# Editing a minibinder against ribosomal protein uS17

The site on small ribosomal subunit protein uS17 poses a problem of mixed chemistry. Its strands carry basic and acidic side chains right beside small nonpolar patches, and its loops add further hydrophobic groups. A binder has to cover the greasy surface while leaving each nearby charge either a partner or access to water.

Target sequence: MTDKIRTLQGRVVSDKMEKSIVVAIERFVKHPIYGKFIKRTTKLHVHDENNECGIGDVVEIRECRPLSKTKSWTLVRVVEKAVL

The starting design is a helical minibinder of 94 residues: SESARKMRLLRRRFMGQVRFVLKNPRAVLKRYKDGRALIEMARLVRARMRRAKTEEEKDDVFLDYSISFEERMRELRPSLPPDLKAALEREMAQ

This is the structural model for those sequences.
């Protein structure tokens, strides 16, 4: 298998909807005025077909065909379950 | 809410790691090749947390840094002697 799907890693911040989670993705972005890199998050709506995820879990996600206007990401795997 | 409570617990444990780094900068520099970057990140987190006015803003700071910071902590932890590992655990419990 030679194809590697590009994935992002993030932390689950919402799991209130059936088969849907919100994931916060850490990003380094270049400040448009100051030119230095700053850390930001962006929140993405992610499909979780099997309802595997809970608040605080670290997950891998990938882009997929649009499932809705706001949901074009899907869960690849849970990287680390939150220990509470 | 349950979700908010879970996030605040994870954030408190994360801040314990941040405090450990800031209380032990020489130990970090001695034992970790990227120690200067880790200390700088800890200072940035503390500064942003001090400026945060709401729990939501504090959660945003946690989300911005936690995965990157925790990865570096996992790289550092094997190099720590038992007394410093115990100090780290004490900070994370606060």
């Amino acid at each position: 298998m030679t194809d590697k799907i590009r994935t992002l890693q993030g932390r689950v911040v919402s799991d209130k909807m059936e088969k849907s989670i919100v994931v916060a993705i850490e990003r380094f972005v270049k400040h448009p005025i100051y030119g230095k890199f700053i850390k930001r998050t962006t929140k993405l709506h992610v499909h979780d077909e099997n309802n595997e995820c809970g608040i605080g879990d670290v997950v891998e996600i990938r882009e997929c065909r649009p499932l809705s206007k706001t949901k074009s990401w899907t869960l690849v795997r849970v990287v680390e379950k939150a220990v509470l | 809410s349950e979700s908010a409570r879970k996030m605040r617990l994870l954030r408190r444990r994360f801040m314990g790691q941040v405090r450990f780094v800031l209380k032990n900068p020489r130990a970090v520099l001695k034992r970790y090749k990227d120690g200067r970057a880790l200390i700088e990140m800890a200072r940035l987190v503390r500064a942003r947390m001090r400026r945060a006015k709401t729990e939501e803003e504090k959660d945003d700071v946690f989300l911005d840094y936690s995965i990157s910071f925790e990865e570096r902590m996992r790289e550092l932890r094997p190099s720590l002697p038992p007394d410093l590992k115990a100090a780290l655990e004490r900070e994370m419990a606060q």

Every structure and binding verdict here comes from a computed prediction of the interface, not from measurement.

At the start, binder helix 1 lies against target V13, I55, G56, A82 and L84. Binder helix 4 covers the strands, meeting target residues that include R11, E26, K39, T41, V58 and E80. Each step applies its edits to the best design so far.

## Step 1: R26E + D60E + D64Q

Predicted binding strength for the R26E + D60E + D64Q variant seems higher than for the starting design. Binder D60 only grazes target K43, whereas E60, longer by a methylene, hydrogen bonds to target T41. Binder D64 rests against target R40 and T41 and hydrogen bonds to the latter; Q64 instead bonds through its backbone to target K39. Binder R48 also stops sitting close to the like charge of target R40.

Binder position 26 has no lasting target contact in either form. Longer reach at 60 and less repulsion may both help, but the credit cannot be divided. All three edits carry forward.

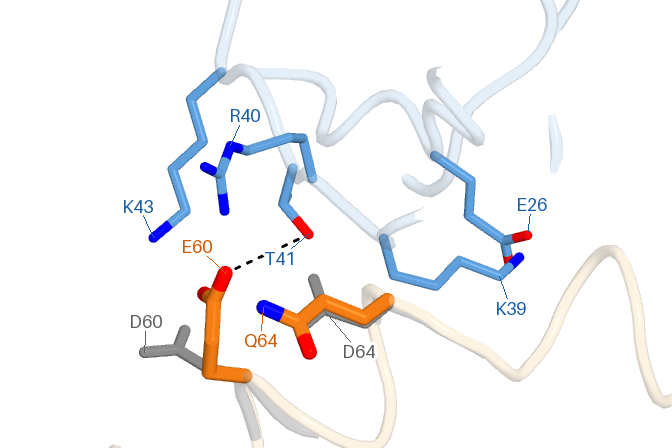
Binder D64Q and D60E, with old side chains in gray and new ones in orange, beside target E26, K39, R40, T41 and K43 in blue. The close-ups each come from a single predicted structure, whose polar contacts are dashed; the text counts only contacts that most of the models share.

## Step 2: S3A + L9A + K30R

Modelled affinity after S3A + L9A + K30R stands far below that of the best design so far. Before the edits, binder S3 rests on target I55 and binder L9 on target L84, while binder K30 makes no regular contact. The variant cannot be placed reliably on the target, so there are no new contacts to read. Helix 1 loses both a hydroxyl and some nonpolar bulk, but this step does not show which edit matters. The set is dropped.

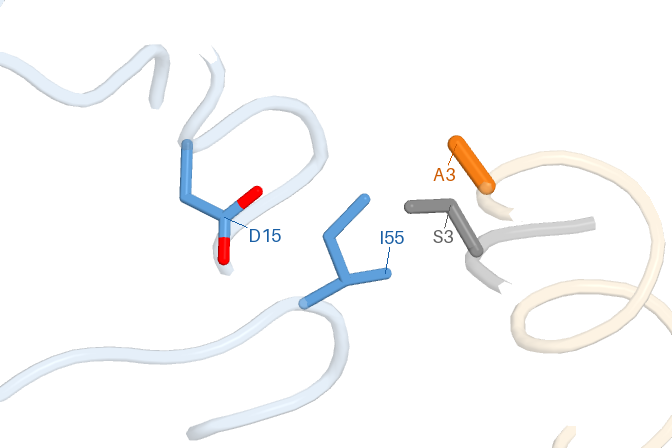
Binder S3A with target D15 and I55.

## Step 3: L10M + F62S + I67M

In a word, the prediction for L10M + F62S + I67M is worse, and by a wide margin. Binder L10 normally nestles against target G56, A82 and L84, binder F62 against target R11, and binder I67 against target G10, R11, E26 and V58. No dependable complex emerges afterward. Serine removes a ring that can lie along an arginine, and the methionines replace branched side chains with flexible ones, any of which could loosen the fit. None is kept.

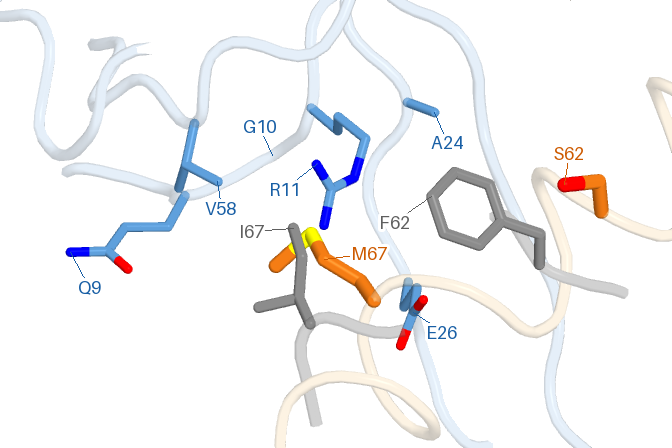
Binder I67M and F62S with target G10, R11, E26 and V58.

## Step 4: L9K + E60S + F62A

The computed binding outcome for L9K + E60S + F62A, compared with the best design so far, is a large loss. Lysine brings a charge to a position that meets hydrophobic target L84. Serine is probably too short to keep the bond from binder E60 to target T41, and alanine lacks the ring that covers target R11. These are inferences from the old contacts, since the variant's placement is uncertain. The edits are discarded.

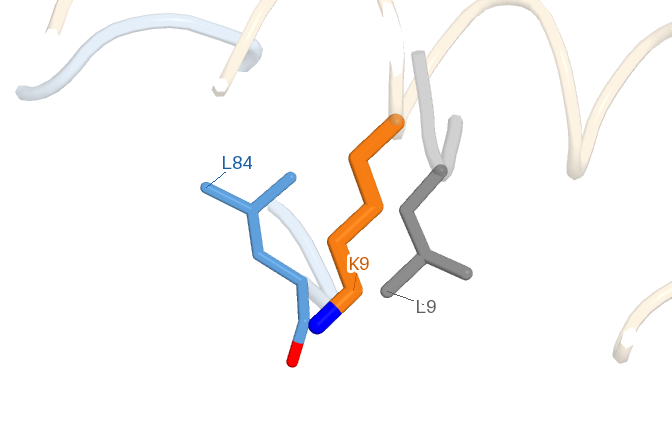
Binder L9K with target L84.

## Step 5: S3A + I67V + K85R

S3A + I67V + K85R versus the best design so far, in predicted binding: a large advantage to the existing design, which stays. Binder S3 touches target I55, binder I67 sits on the patch around target G10 and V58, and binder K85 has no steady partner on the target. Each substitution is chemically mild, yet the variant has no trustworthy docked arrangement. The old contacts do not explain so large a drop.

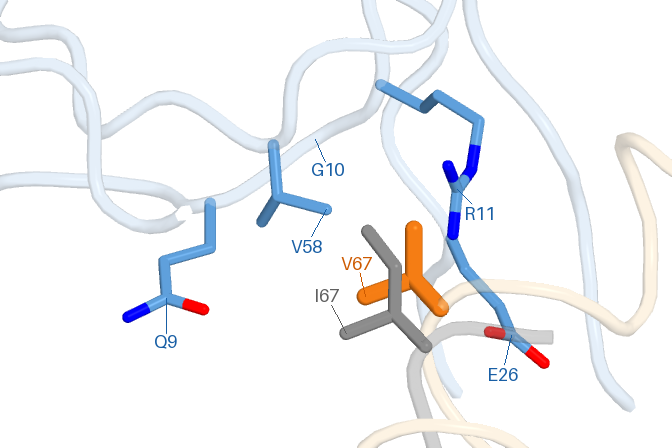
Binder I67V with target Q9, G10, R11, E26 and V58.

## Step 6: L9Y + L63T + I67H

Expected binding strength for the L9Y + L63T + I67H variant seems much lower than for the best design so far. Binder L63 ordinarily covers target R11, V13 and A24, next to the patch held by binder I67, while binder L9 meets target L84. All three aliphatic side chains become more polar and change shape, and the binding mode is left unresolved. Burying polar groups against carbon surfaces is a plausible cost. The set is not retained.

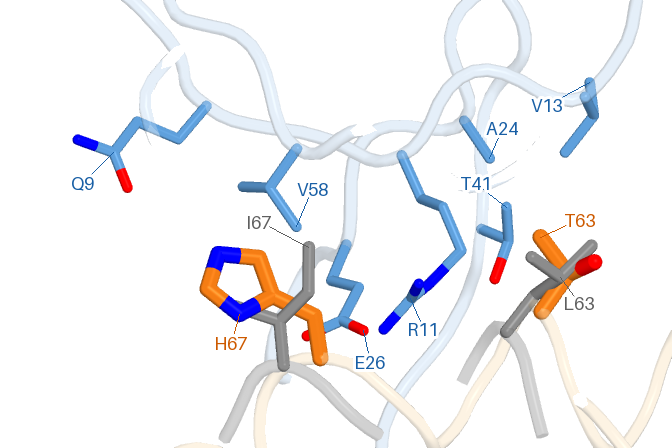
Binder I67H and L63T with target R11, V13, A24, E26 and V58.

## Step 7: L9F + F62A + E70M

Predicted affinity after L9F + F62A + E70M stands far below that of the best design so far. Target R11 has the ring of binder F62 against it and a salt bridge from binder E70, and this step removes both ring and charge. It also enlarges the binder side chain facing target L84. With no reliable complex to inspect, a weaker hold on R11 is a reasonable but unproven reading. Nothing carries forward.

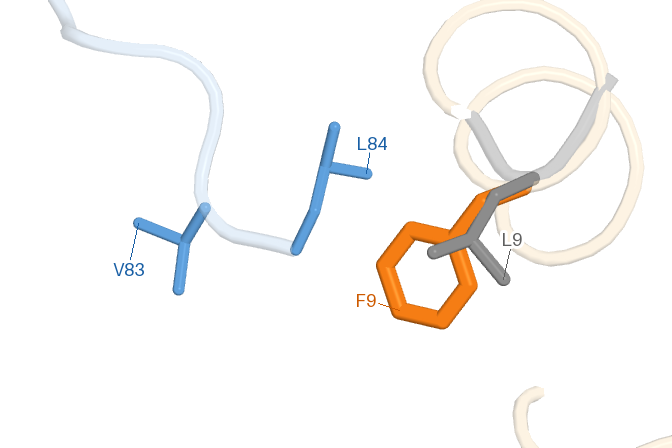
Binder L9F, overlaid on the earlier design's pose, with target V83 and L84.

## Step 8: A37G + E40R + I67V

One word sums up the modelled binding of A37G + E40R + I67V: better. Binder V67 keeps its contact with target G10 and V58 and its backbone hydrogen bond to target E26, although it no longer presses against target R11 and E26. Binder Q64 gains packing against target R40. Binder positions 37 and 40, in helix 3, have no persistent target contact before or after.

I67V also appears in the losing set of step 5, so valine is evidently acceptable here and the accompanying edits matter. Whether it causes the gain is unknown. All three edits are adopted.

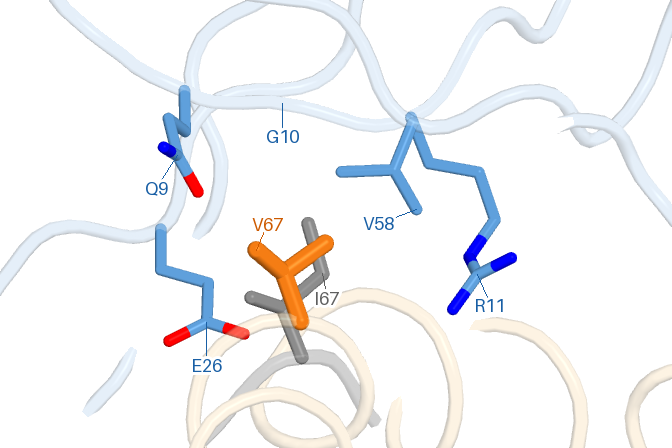
Binder I67V among target Q9, G10, R11, E26 and V58.

## Step 9: L10V + E70L + R74N

With the best design so far as the reference, the predicted binding outcome for L10V + E70L + R74N is a heavy loss. Binder E70 pairs with target R11 and binder R74 with target E80, and neither neutral replacement can form a salt bridge. E70 also lies near the like charge of target E80, but any relief from removing it does not rescue the set. Valine may additionally fall short of target G56, A82 and L84. The variant finds no convincing position and is dropped.

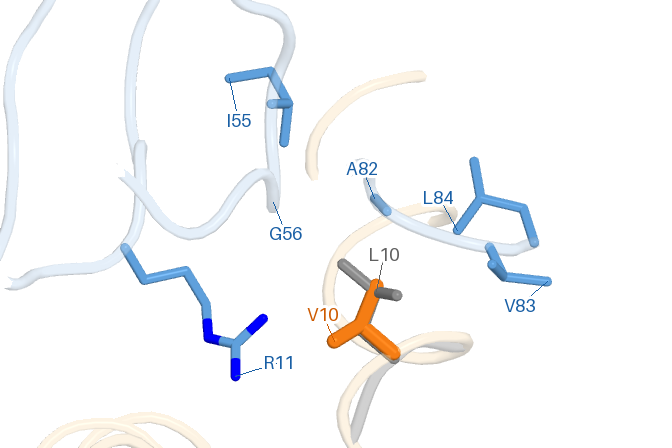
Binder L10V, overlaid on the earlier design's pose, with target G56, A82 and L84.

## Step 10: G37A + E60D + Q64E

G37A + E60D + Q64E against the best design so far: computed binding strongly favors the existing design, which is kept. Binder position 37, without a regular target contact, returns to alanine. Shortening binder E60 may cost its bond to target T41, while binder Q64, lying against target K39, R40 and T41, becomes an acid.

An acid looks attractive beside those basic residues, yet no reliable complex results. This agrees with step 1 in favoring sets with E60 and Q64, though the contacts do not explain the size of the loss.

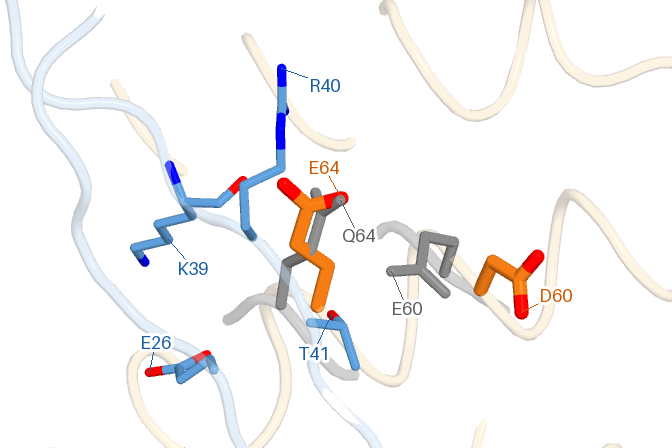
Binder Q64E and E60D with target E26, K39, R40 and T41.

## Step 11: L9G + F62A + E70S

Modelled binding strength for the L9G + F62A + E70S variant seems far lower than for the best design so far. Binder L9 by now only brushes target L84, so little direct contact is at stake there, although glycine can destabilize a helix. As in step 7, the ring and the carboxylate that meet target R11 disappear together, and the docking becomes uncertain. The repeat suggests that this pair matters, without separating its members. The edits are set aside.

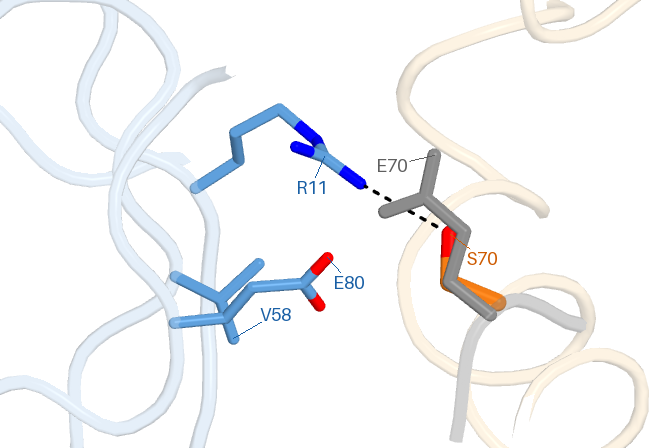
Binder E70S with target R11, V58 and E80.

## Step 12: K6Y + L9S + F62D

Expected affinity after K6Y + L9S + F62D falls far below that of the best design so far. Binder K6 lies along target I55 and L84, where a rigid tyrosine may fit less easily than lysine's flexible chain. Binder L9 has only a glancing contact to lose. Aspartate at binder 62 could in principle pair with target R11, but it gives up the broad face of phenylalanine, and no credible arrangement emerges to show such a pair. None of these edits is kept.

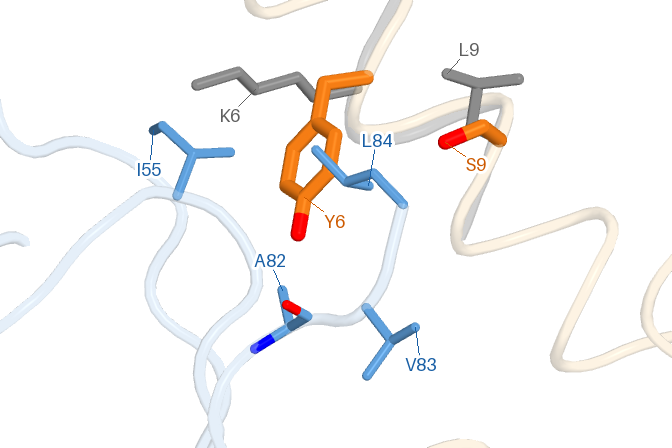
Binder K6Y and L9S, overlaid on the earlier design's pose, with target I55, A82, V83 and L84.

## Step 13: K6M + E60S + Q64K

The short verdict on K6M + E60S + Q64K is much worse predicted binding. Here the new contacts can be read. Binder M6 still lies on target I55 and L84, but binder S60 loses the hydrogen bond to target T41. Binder K64 merely rests on target K39, without the backbone bond or the packing on target R40 and T41.

The damage spreads along helix 4: binder Y65 leaves target K39, and the backbones of binder S66 and V67 lose their bonds to target E26. A positive charge beside target K39 and R40, together with the missing anchor at 60, may displace this whole segment. The set is discarded.

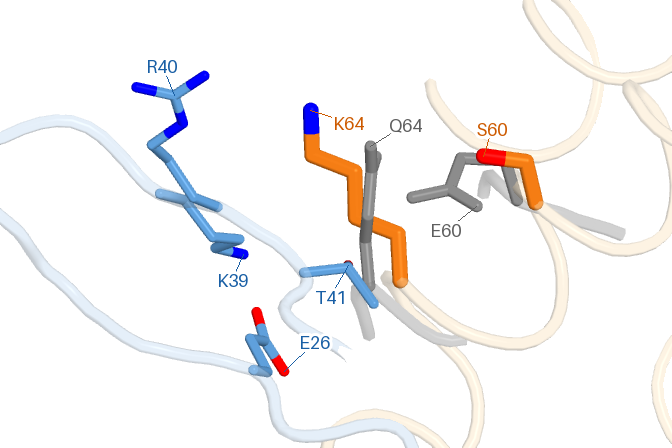
Binder Q64K and E60S with target E26, K39, R40 and T41.

## Step 14: F62Y + L63Q + V67T

The modelled binding outcome for F62Y + L63Q + V67T, relative to the best design so far, is a large loss. Each edit adds a polar group to a binder side chain lying on the strands, across target G10, R11, V13, A24 and V58. Threonine nearly matches valine in shape and tyrosine keeps the ring, so the cost of stripping water from polar groups is a plausible cause. The variant's position is too uncertain to confirm this, and the design stays as it is.

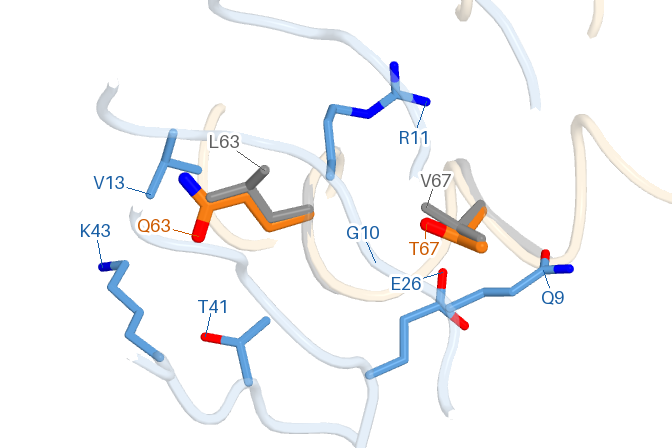
Binder L63Q and V67T, overlaid on the earlier design's pose, with target G10, R11, V13 and E26.

## Step 15: E2D + S3A + V45I

E2D + S3A + V45I versus the best design so far, in expected binding: a wide advantage to the existing design. Of these binder residues, only S3 has a steady target contact, with I55, and the variant cannot be docked with confidence. S3A is shared with the losses in steps 2 and 5. Serine near the start of a helix can help organize it through hydrogen bonding, which makes this edit a suspect, but it is never tested alone. The set is dropped.

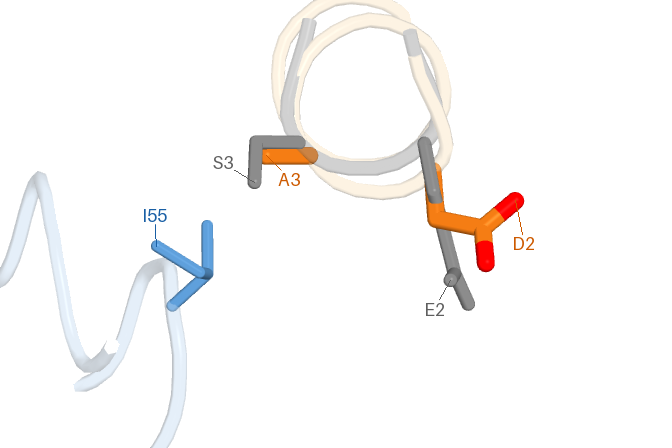
Binder S3A and E2D, overlaid on the earlier design's pose, with target I55.

## Step 16: L9H + F62H + R74L

Computed binding strength for the L9H + F62H + R74L variant seems much lower than for the best design so far. Leucine cannot keep the salt bridge from binder R74 to target E80. Histidine offers target R11 a smaller, more polar ring than binder F62, and it also replaces binder L9 at its light touch on target L84. No settled complex is available to distinguish these possible costs. The edits are not carried on.

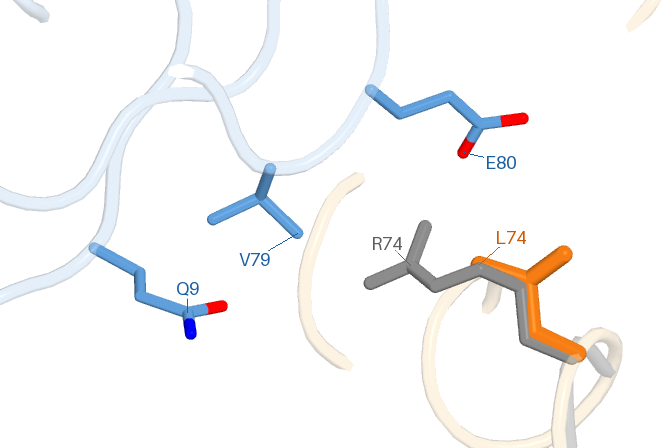
Binder R74L, overlaid on the earlier design's pose, with target Q9, V79 and E80.

## Step 17: L9A + M41D + E57A

Predicted affinity after L9A + M41D + E57A stands above that of the best design so far. Binder A9 sits against target L84, which the larger leucine only skims, and binder K6 gains a hydrogen bond to the backbone of target I55. The smaller side chain may let helix 1 settle closer to the target's loops.

Binder positions 41 and 57 have no lasting target contact in either form, though indirect effects remain possible. L9A also belongs to the losing set of step 2, so it is no guarantee by itself. All three edits carry forward.

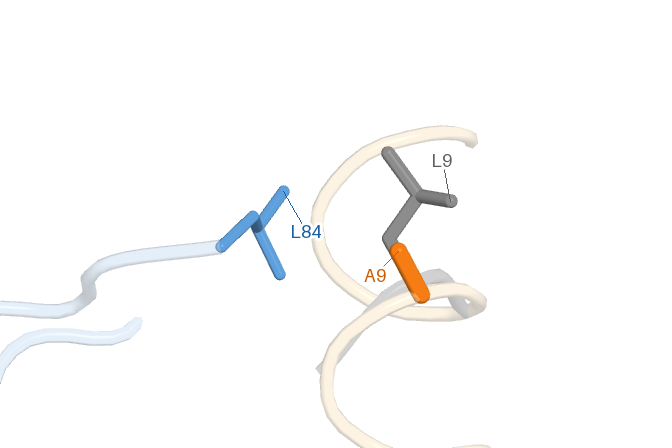
Binder L9A with target L84.

## Step 18: D41S + V67F + E91D

Put briefly, modelled binding for D41S + V67F + E91D is far worse. Binder V67 fits against target G10, R11 and V58 while its backbone bonds to target E26; binder D41 and E91 have no regular target partners. Phenylalanine is probably too bulky for a spot where the backbone must approach so closely. The variant has no reliable placement and the edits are not separated, so crowding remains an inference. The set is discarded.

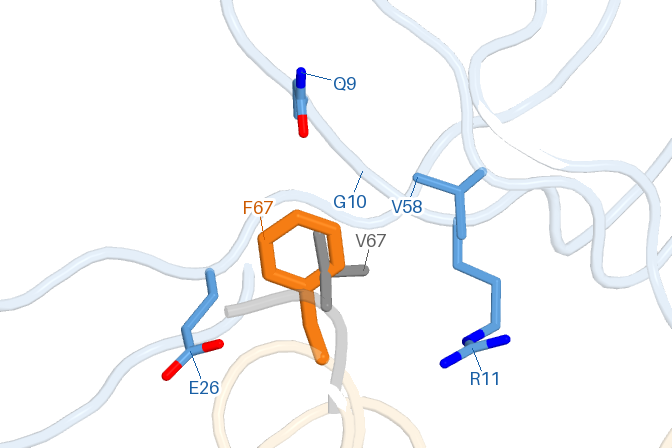
Binder V67F with target Q9, G10, R11, E26 and V58.

## What this target wants from a binder

The overall best design comes from step 17 and is predicted to bind far better than the start, with a confidently modelled interface. It carries L9A + R26E + A37G + E40R + M41D + E57A + D60E + D64Q + I67V.

Its sequence: SESARKMRALRRRFMGQVRFVLKNPEAVLKRYKDGRGLIRDARLVRARMRRAKTEEAKDEVFLQYSVSFEERMRELRPSLPPDLKAALEREMAQ

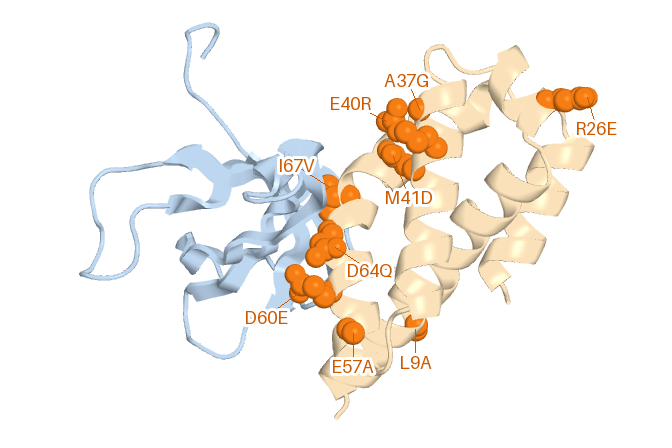
The whole final complex, with the target in pale blue, the binder in pale orange and side chains that differ from the start as orange spheres.

The predictions favor a nonpolar center on binder helix 4: phenylalanine at 62 against target R11, leucine at 63 over target R11, V13 and A24, and a compact branched residue, valine or isoleucine, at 67 over target G10 and V58. Around it they favor matched polar partners. Binder E70 pairs with target R11, binder R74 with target E80, and the backbone of binder residues 66 to 68 bonds to target E26. Binder E60 reaches target T41, while neutral binder Q64 lies along target K39, R40 and T41.

On binder helix 1, the favored arrangement has S3 and K6 at target I55, a small A9 at target L84, and L10 against target G56, A82 and L84.

The predictions disfavor sets that replace binder S3 or F62, add polarity at 63 or 67, put a large ring at 67, neutralize 70 or 74, or combine a shorter residue at 60 with a charge at 64. Because every step changes several residues, these preferences describe combinations more securely than any single edit.